The target is a DUF1842 domain-containing protein from Pseudomonadota.

Target sequence: MSDHPIGYYIVKLRGTFGTVMPGAPTLELSLGVNVANGAVTGTAEISQAIAPPNGNLHFPVHGHLFNPSIAHGLKLLVLEGQYVVSFPPPAIGSYLAHFNGAFILDDHWAGEGSYSYGNHRVGPVHVTRLAD

Starting nanobody, numbered sequentially along the chain: QVQLVESGGGSVQAGGSLRLSCAASGVTGNLLQMGWFRQAPGKQREFVAAIIFVLDKTYYADSVKGRFTITRDNAKNTMYLQMDSLKPEDTAVYYCNAVLQDPRREFYEYWGQGTQVTVSS

Backbone model:
């Protein structure tokens, strides 16, 4: 007998890659989870000092949390998002880049995964839940 | 249309082995994960094993580690569960599960109909 929260809850996650080195990207997620169907919406932030594009990326994501009641808490979180990339001056124009993420998380929302954004691939990523 | 078809279930004495197969057909887009779950009478469905394709990793429930091995073939879209050293508590209906992202980048989960595994003491 598990009682699940009815409705909707928010979870904040951080994904880190490898040792803490200059230029290593950090992913932060602020996600709302619909308890009834596992639908997920929210935002992603990727902080990166060196990789193009320079600076932080912020964009909406959506996805699903599959099997939230599997055998004591292994969950598959899958996310997709898009963000605009402007060509550097003097070029004019922009294009859409894609974010994808997949994460295996325990009952405490800790675990591992990988993600990609544009042509960057990041993994293995350690995931922890951030305090509210 | 995606269909998952399990095979390989049956009856075996304790200590024996079985090999389950799950064939996924009608897949358009990317398979992200395939896995096995089981449900014994009167109990909740529980995780057994999974392959997470995007991580190139396998995961096992503690109760089956060292006894069960999940694999896929080179043609992909077919997954196997080799079950060795079977115990009566492994008796259950075993379900194949798959998660995919379709060409529109939406996520879907699919389940097979299940195959019975019975392990007698």
């Amino acid at each position: 007998m598990s009682d699940h929260p009815i409705g909707y809850y928010i979870v904040k996650l951080r994904g880190t890659f490898g040792t803490v080195m200059p230029g290593a990207p950090t992913l932060e997620l602020s996600l709302g989870v619909n308890v009834a169907n596992g639908a997920v919406t929210g935002t992603a932030e990727i902080s990166q000092a060196i990789a193009p594009p320079n600076g932080n990326l912020h964009f909406p994501v959506h996805g699903h949390l599959f099997n939230p009641s599997i055998a004591h808490g292994l969950k598959l979180l899958v996310l997709e998002g898009q963000y605009v990339v402007s060509f550097p001056p003097p070029a004019i124009g922009s294009y859409l880049a894609h974010f994808n993420g997949a994460f295996i998380l325990d009952d405490h929302w800790a675990g591992e995964g990988s993600y990609s954004y544009g042509n960057h691939r990041v993994g293995p990523v350690h995931v922890t839940r951030l305090a509210d | 249309q995606v269909q998952l078809v399990e095979s390989g279930g049956g009856s075996v004495q304790a200590g024996g082995s079985l090999r389950l197969s799950c064939a996924a057909s009608g897949v358009t887009g990317n398979l992200l994960q395939m896995g096995w779950f089981r449900q014994a009478p009167g109990k909740q469905r529980e995780f057994v094993a999974a392959i997470i394709f995007v991580l190139d990793k396998t995961y096992y429930a503690d109760s089956v580690k060292g006894r069960f091995t999940i694999t896929r073939d080179n043609a992909k879209n077919t997954m196997y569960l080799q079950m060795d050293s079977l115990k009566p508590e492994d008796t259950a209906v075993y379900y194949c599960n798959a998660v995919l992202q379709d060409p529109r980048r939406e996520f879907y989960e699919y389940w097979g109909q299940g195959t019975q595994v019975t392990v007698s003491s």

All structures and binding effects here are computed rather than measured, and they may be mistaken.

In the first round, with valine in place of the binder's Ile52, the complex is predicted to be more stable. Both side chains at this CDR2 position rest against target Ile104. Valine keeps that hydrophobic contact with one carbon fewer, though the contacts do not explain the gain. This variant becomes the working design.

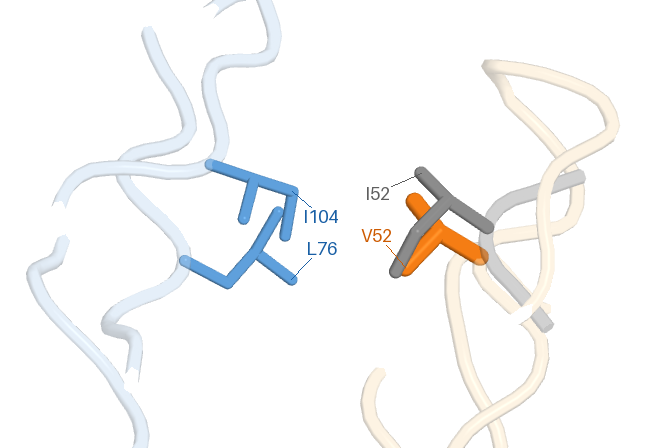
Valine in place of Ile52 near target Leu76 and Ile104, with the old side chain gray, the new one orange and target residues blue. Each close-up shows one of several predicted models, with close polar atoms joined by dashes; the text counts only contacts that most of the models share.

Tyrosine in place of Phe107 is likely very detrimental to binding. In CDR3, the phenylalanine lies against target Gly63, Phe66, Val78, Leu79 and Glu80. The added hydroxyl may be hard to accommodate in these surroundings, but the variant has no reliable pose to check. Phe107 stays.

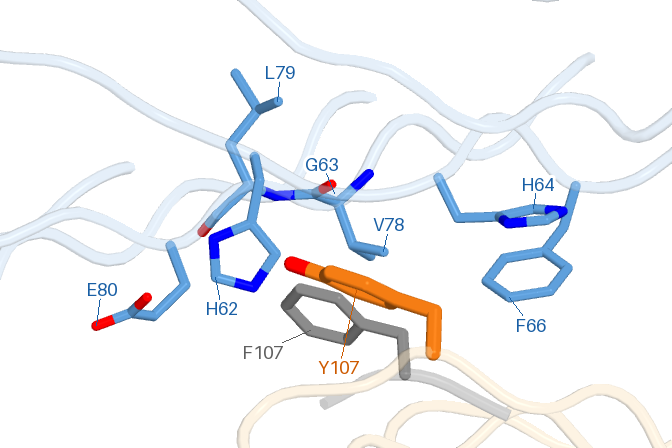
Tyrosine in place of Phe107, overlaid on the earlier pose, with target Phe66, Val78, Glu80 and neighbors.

The binder bearing methionine in place of Gln33 and histidine in place of Tyr108 is predicted to engage the target more tightly. Position 33, in CDR1, touches target Leu76 before and after, and nonpolar methionine plausibly suits a leucine better than an amide does. Position 108 only grazes target Phe66 either way. The credit cannot be divided, and both changes join the working design.

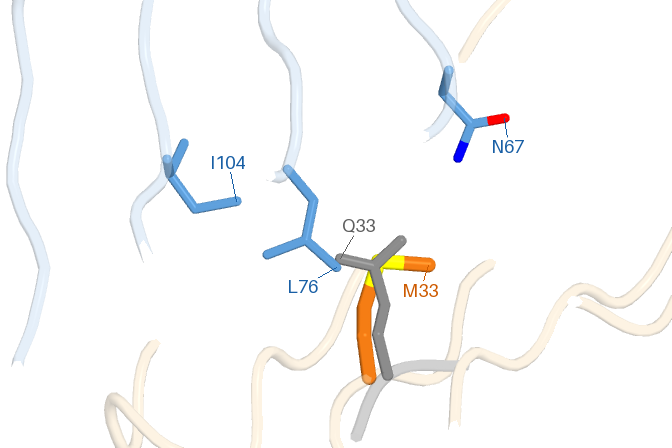
Methionine in place of Gln33, with target Asn67, Leu76 and Ile104.

If you put leucine in place of Val54 and isoleucine in place of Tyr59, predicted binding goes down. Leu54 still touches target Ala102, but this position's backbone hydrogen bond to target Ser114 disappears. Ile59 keeps target Ile104 while giving up the tyrosine's contact with Leu74 and hydrogen bond to Glu112. Either CDR2 change could be responsible, and neither is kept.

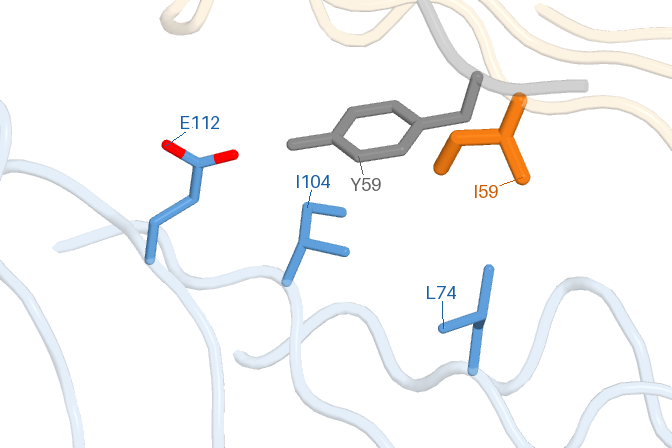
Isoleucine in place of Tyr59, with target Leu74, Ile104 and Glu112.

With methionine in place of Phe107 and valine in place of Glu109, the binder is expected to stick far worse than the working design. Both original residues touch target Phe66, and flexible methionine may be a poor substitute for a flat ring. The variant's placement is too uncertain to confirm this, and it is dropped.

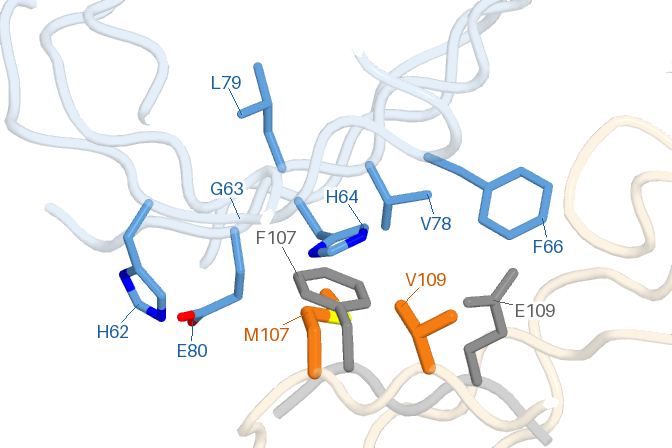
Methionine in place of Phe107 and valine in place of Glu109, with target Phe66, Val78, Glu80 and neighbors.

The variant with tyrosine in place of Phe107, now alongside Met33 and His108, loses a great deal of predicted affinity. The binder shifts, and the ring touches only target His64 and Val78, leaving Phe66. Binder Gln101 and Arg105 lose hydrogen bonds to target Asn100 and His98, respectively. The loop as it stands seems unable to seat the hydroxyl, so Phe107 remains.

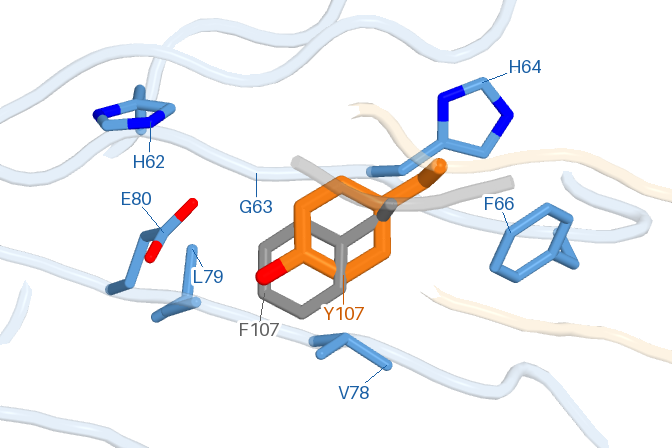
Tyrosine in place of Phe107, with target His64, Phe66, Val78 and neighbors.

With histidine in place of Lys57 and valine in place of His108, the modelled complex is much less stable. Lys57 forms a salt bridge with target Glu112, which a shorter, mostly neutral histidine is unlikely to reproduce. His108 hardly meets the target, so the lysine is the likelier cause, but the changes come together and yield no trustworthy pose. Both are discarded.

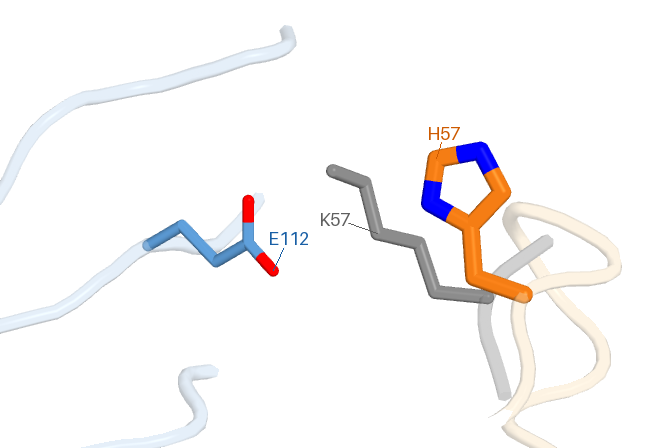
Histidine in place of Lys57, overlaid on the earlier pose, with target Glu112.

Glycine in place of Arg105 is likely very harmful to binding. This CDR3 arginine makes a salt bridge with target Glu80 and hydrogen bonds to target His98, Asn100 and the backbone of Phe99. Glycine holds no lasting contact, and the binder moves. Losing the polar anchor, perhaps with added loop flexibility, would account for this. Arg105 is retained.

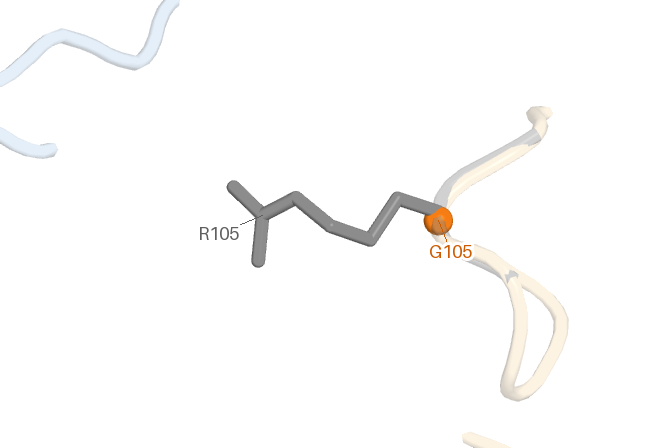
Glycine in place of Arg105, with the old binder overlaid on the new pose and no target residue close enough to draw.

The binder bearing alanine in place of Val99 and tyrosine in place of Phe107 is predicted to engage the target more tightly. Ala99 keeps target Phe66 but releases Leu76. Tyr107 now lies against target Gly63, His64, Phe66 and Val78 and hydrogen bonds to Glu80. Elsewhere, binder Phe47 gains a backbone hydrogen bond with target His72.

Only Ala99 separates this variant from the one in round six, so the smaller residue probably lets CDR3 settle with the hydroxyl paired. A side chain's value can depend on the rest of its loop. Both changes are carried forward.

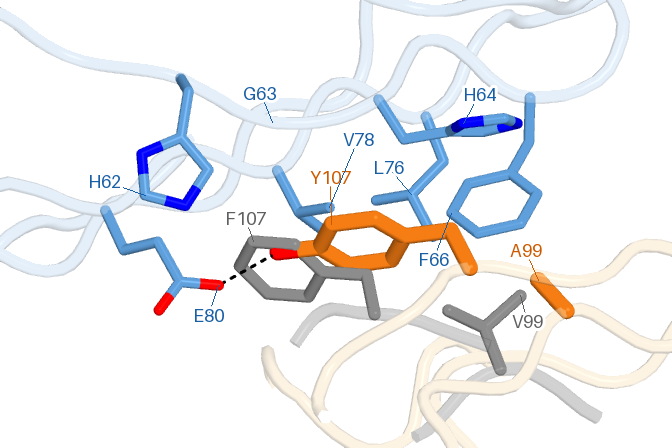
Alanine in place of Val99 and tyrosine in place of Phe107, with target Phe66, Leu76, Glu80 and neighbors.

If you put valine in place of Leu32 and asparagine in place of Tyr59, predicted binding falls sharply. In CDR1, Leu32 reaches target Phe66 and Val78, whereas the shorter valine touches Leu76 instead. Asn59 keeps target Leu74 but loses Ile104 and the hydrogen bond to Glu112. Nonpolar contact thins at two places, so neither change can be singled out. The working design stands.

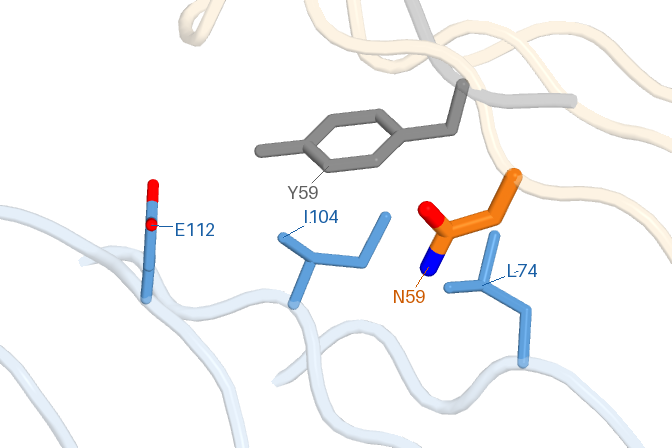
Asparagine in place of Tyr59, with target Leu74, Ile104 and Glu112.

With lysine in place of Leu32 and isoleucine in place of Tyr107, the binder is expected to stick far worse. The pose shifts. Lys32 leaves target Phe66 and Val78 for a hydrogen bond to Asn100, while Ile107 touches target His62, Gly63 and His64 and cannot hydrogen bond to Glu80. Neither now covers the Phe66 and Val78 patch, a likely reason for the loss. The pair is rejected.

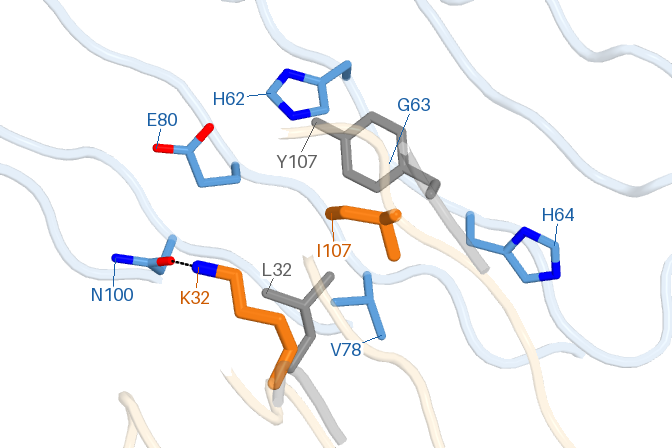
Lysine in place of Leu32 and isoleucine in place of Tyr107, with the old binder overlaid on the new pose and target His64, Val78, Glu80 and Asn100 among the residues drawn.

The variant with valine in place of Tyr59 and methionine in place of Asn97 gains predicted affinity. Val59 merely brushes target Ile104, giving up Leu74 and Glu112. Met97, in CDR3, lightly touches target Asn67, as the asparagine did, and also Phe66. Neither explains the gain directly, but binder framework residues make new contacts: Phe37 and Arg45 with target Ala71, and Gln44 with target His72. The binder may sit better against that loop, and the tyrosine's hydrogen bond appears dispensable. Both changes enter the working design.

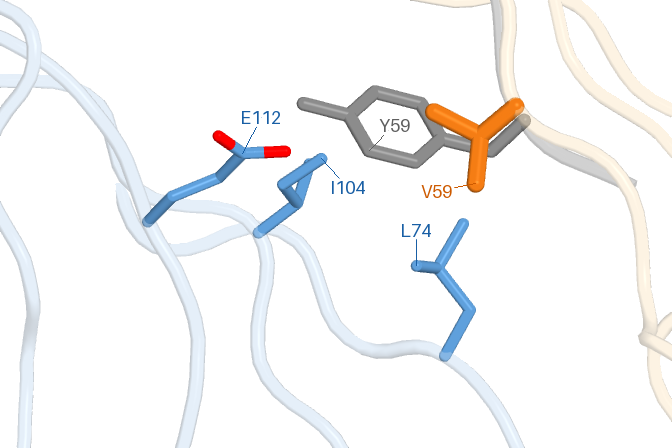
Valine in place of Tyr59, with target Leu74, Ile104 and Glu112.

With alanine in place of Leu55 and leucine in place of Tyr107, the complex is predicted to be much less stable. Leu55, in CDR2, covers target Ala102, Ile104 and Gly113, a span probably too wide for alanine. Leucine at 107 offers neither a ring nor a hydroxyl for target Glu80. No dependable pose emerges to separate these explanations, and neither change is kept.

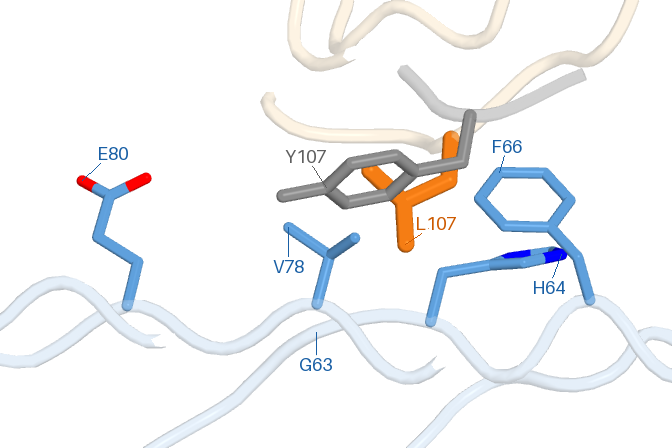
Leucine in place of Tyr107, with target Gly63, His64, Phe66, Val78 and Glu80.

Valine in place of Leu32, together with histidine in place of Leu55, is likely very detrimental to binding. Val32 only skims target Phe66, Leu76 and Val78. His55 hydrogen bonds to target Ser114 and the backbone of Ala102 but loses Ile104 and Gly113, while binder Lys57 stops resting against target Ile104 and Glu112. The new hydrogen bonds apparently do not repay the lost packing, and both leucines stay.

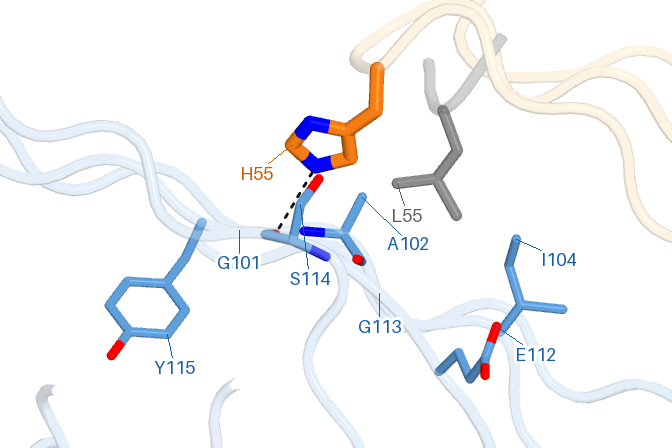
Histidine in place of Leu55, with target Ala102, Ile104, Ser114 and neighbors.

The binder bearing tryptophan in place of Leu32 and histidine in place of Ala99 is predicted to engage the target much less tightly. Trp32 trades target Phe66 for Val78, and His99 touches target His64 as well as Phe66. Binder Gln101 and Tyr107 both lose their hydrogen bonds to target Glu80, suggesting that the added bulk displaces CDR3. The working design is unchanged.

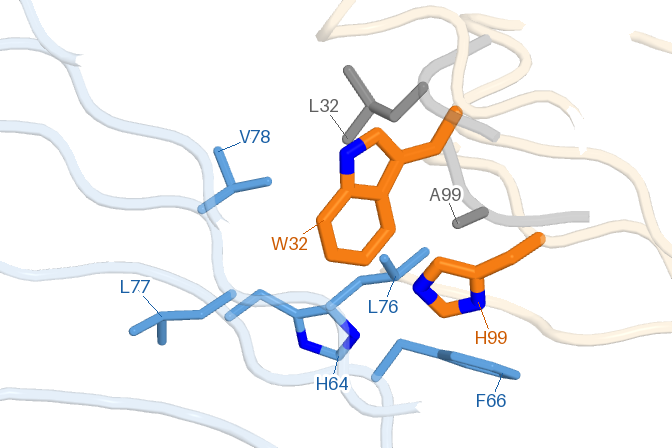
Tryptophan in place of Leu32 and histidine in place of Ala99, with target His64, Phe66, Val78 and neighbors.

If you put tyrosine in place of Met33, predicted binding goes down. The ring keeps target Leu76 and adds Phe66, but binder Phe37, Gln44 and Arg45 lose contacts with target Ala71, His72 and Ile70, respectively. The bulkier residue may gain locally while easing the framework away from that loop. Met33 is retained.

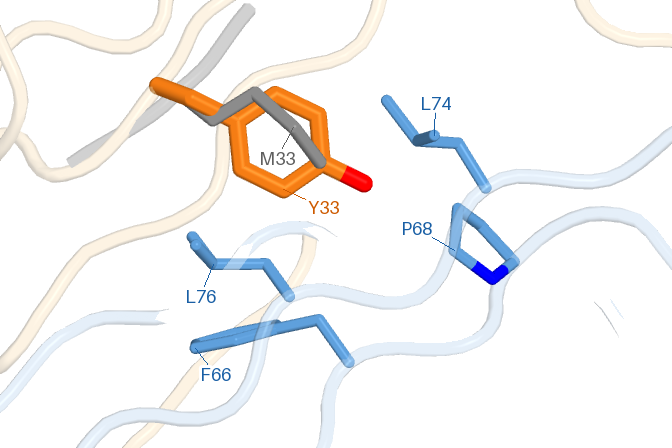
Tyrosine in place of Met33, with target Phe66, Pro68, Leu74 and Leu76.

The best design overall comes from round twelve and carries Met33, Val52, Val59, Met97, Ala99, Tyr107 and His108. It is predicted to bind far better than the starting nanobody, and its interface is modelled with confidence.

Final sequence: QVQLVESGGGSVQAGGSLRLSCAASGVTGNLLMMGWFRQAPGKQREFVAAIVFVLDKTVYADSVKGRFTITRDNAKNTMYLQMDSLKPEDTAVYYCMAALQDPRREYHEYWGQGTQVTVSS

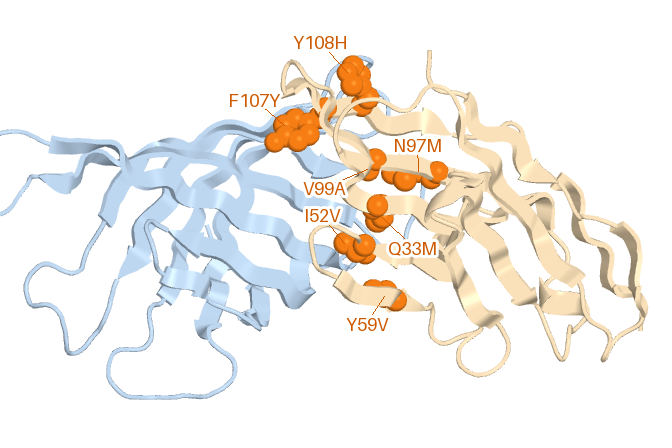
The final complex, with the target pale blue, the binder pale orange and side chains that differ from the start as orange spheres.

The predictions favor moderately sized nonpolar side chains over the target's hydrophobic strands: binder Leu32 on target Phe66, Met33 on Leu76, and Val52, Val54 and Leu55 across Ala102 and Ile104. At binder position 107 they favor an aromatic ring against target Phe66 and Val78, with tyrosine succeeding only when paired with a small alanine at 99. They also favor positive partners for two target glutamates, Arg105 for Glu80 and Lys57 for Glu112, and a framework lying close to the target loop from Ile70 to Leu74.

They disfavor removing the arginine or adding a ring at binder position 33. Variants that replace Leu32, Leu55 or Lys57, enlarge Ala99 or put a nonaromatic residue at 107 also fare badly, although each of those changes is seen only in combination with another.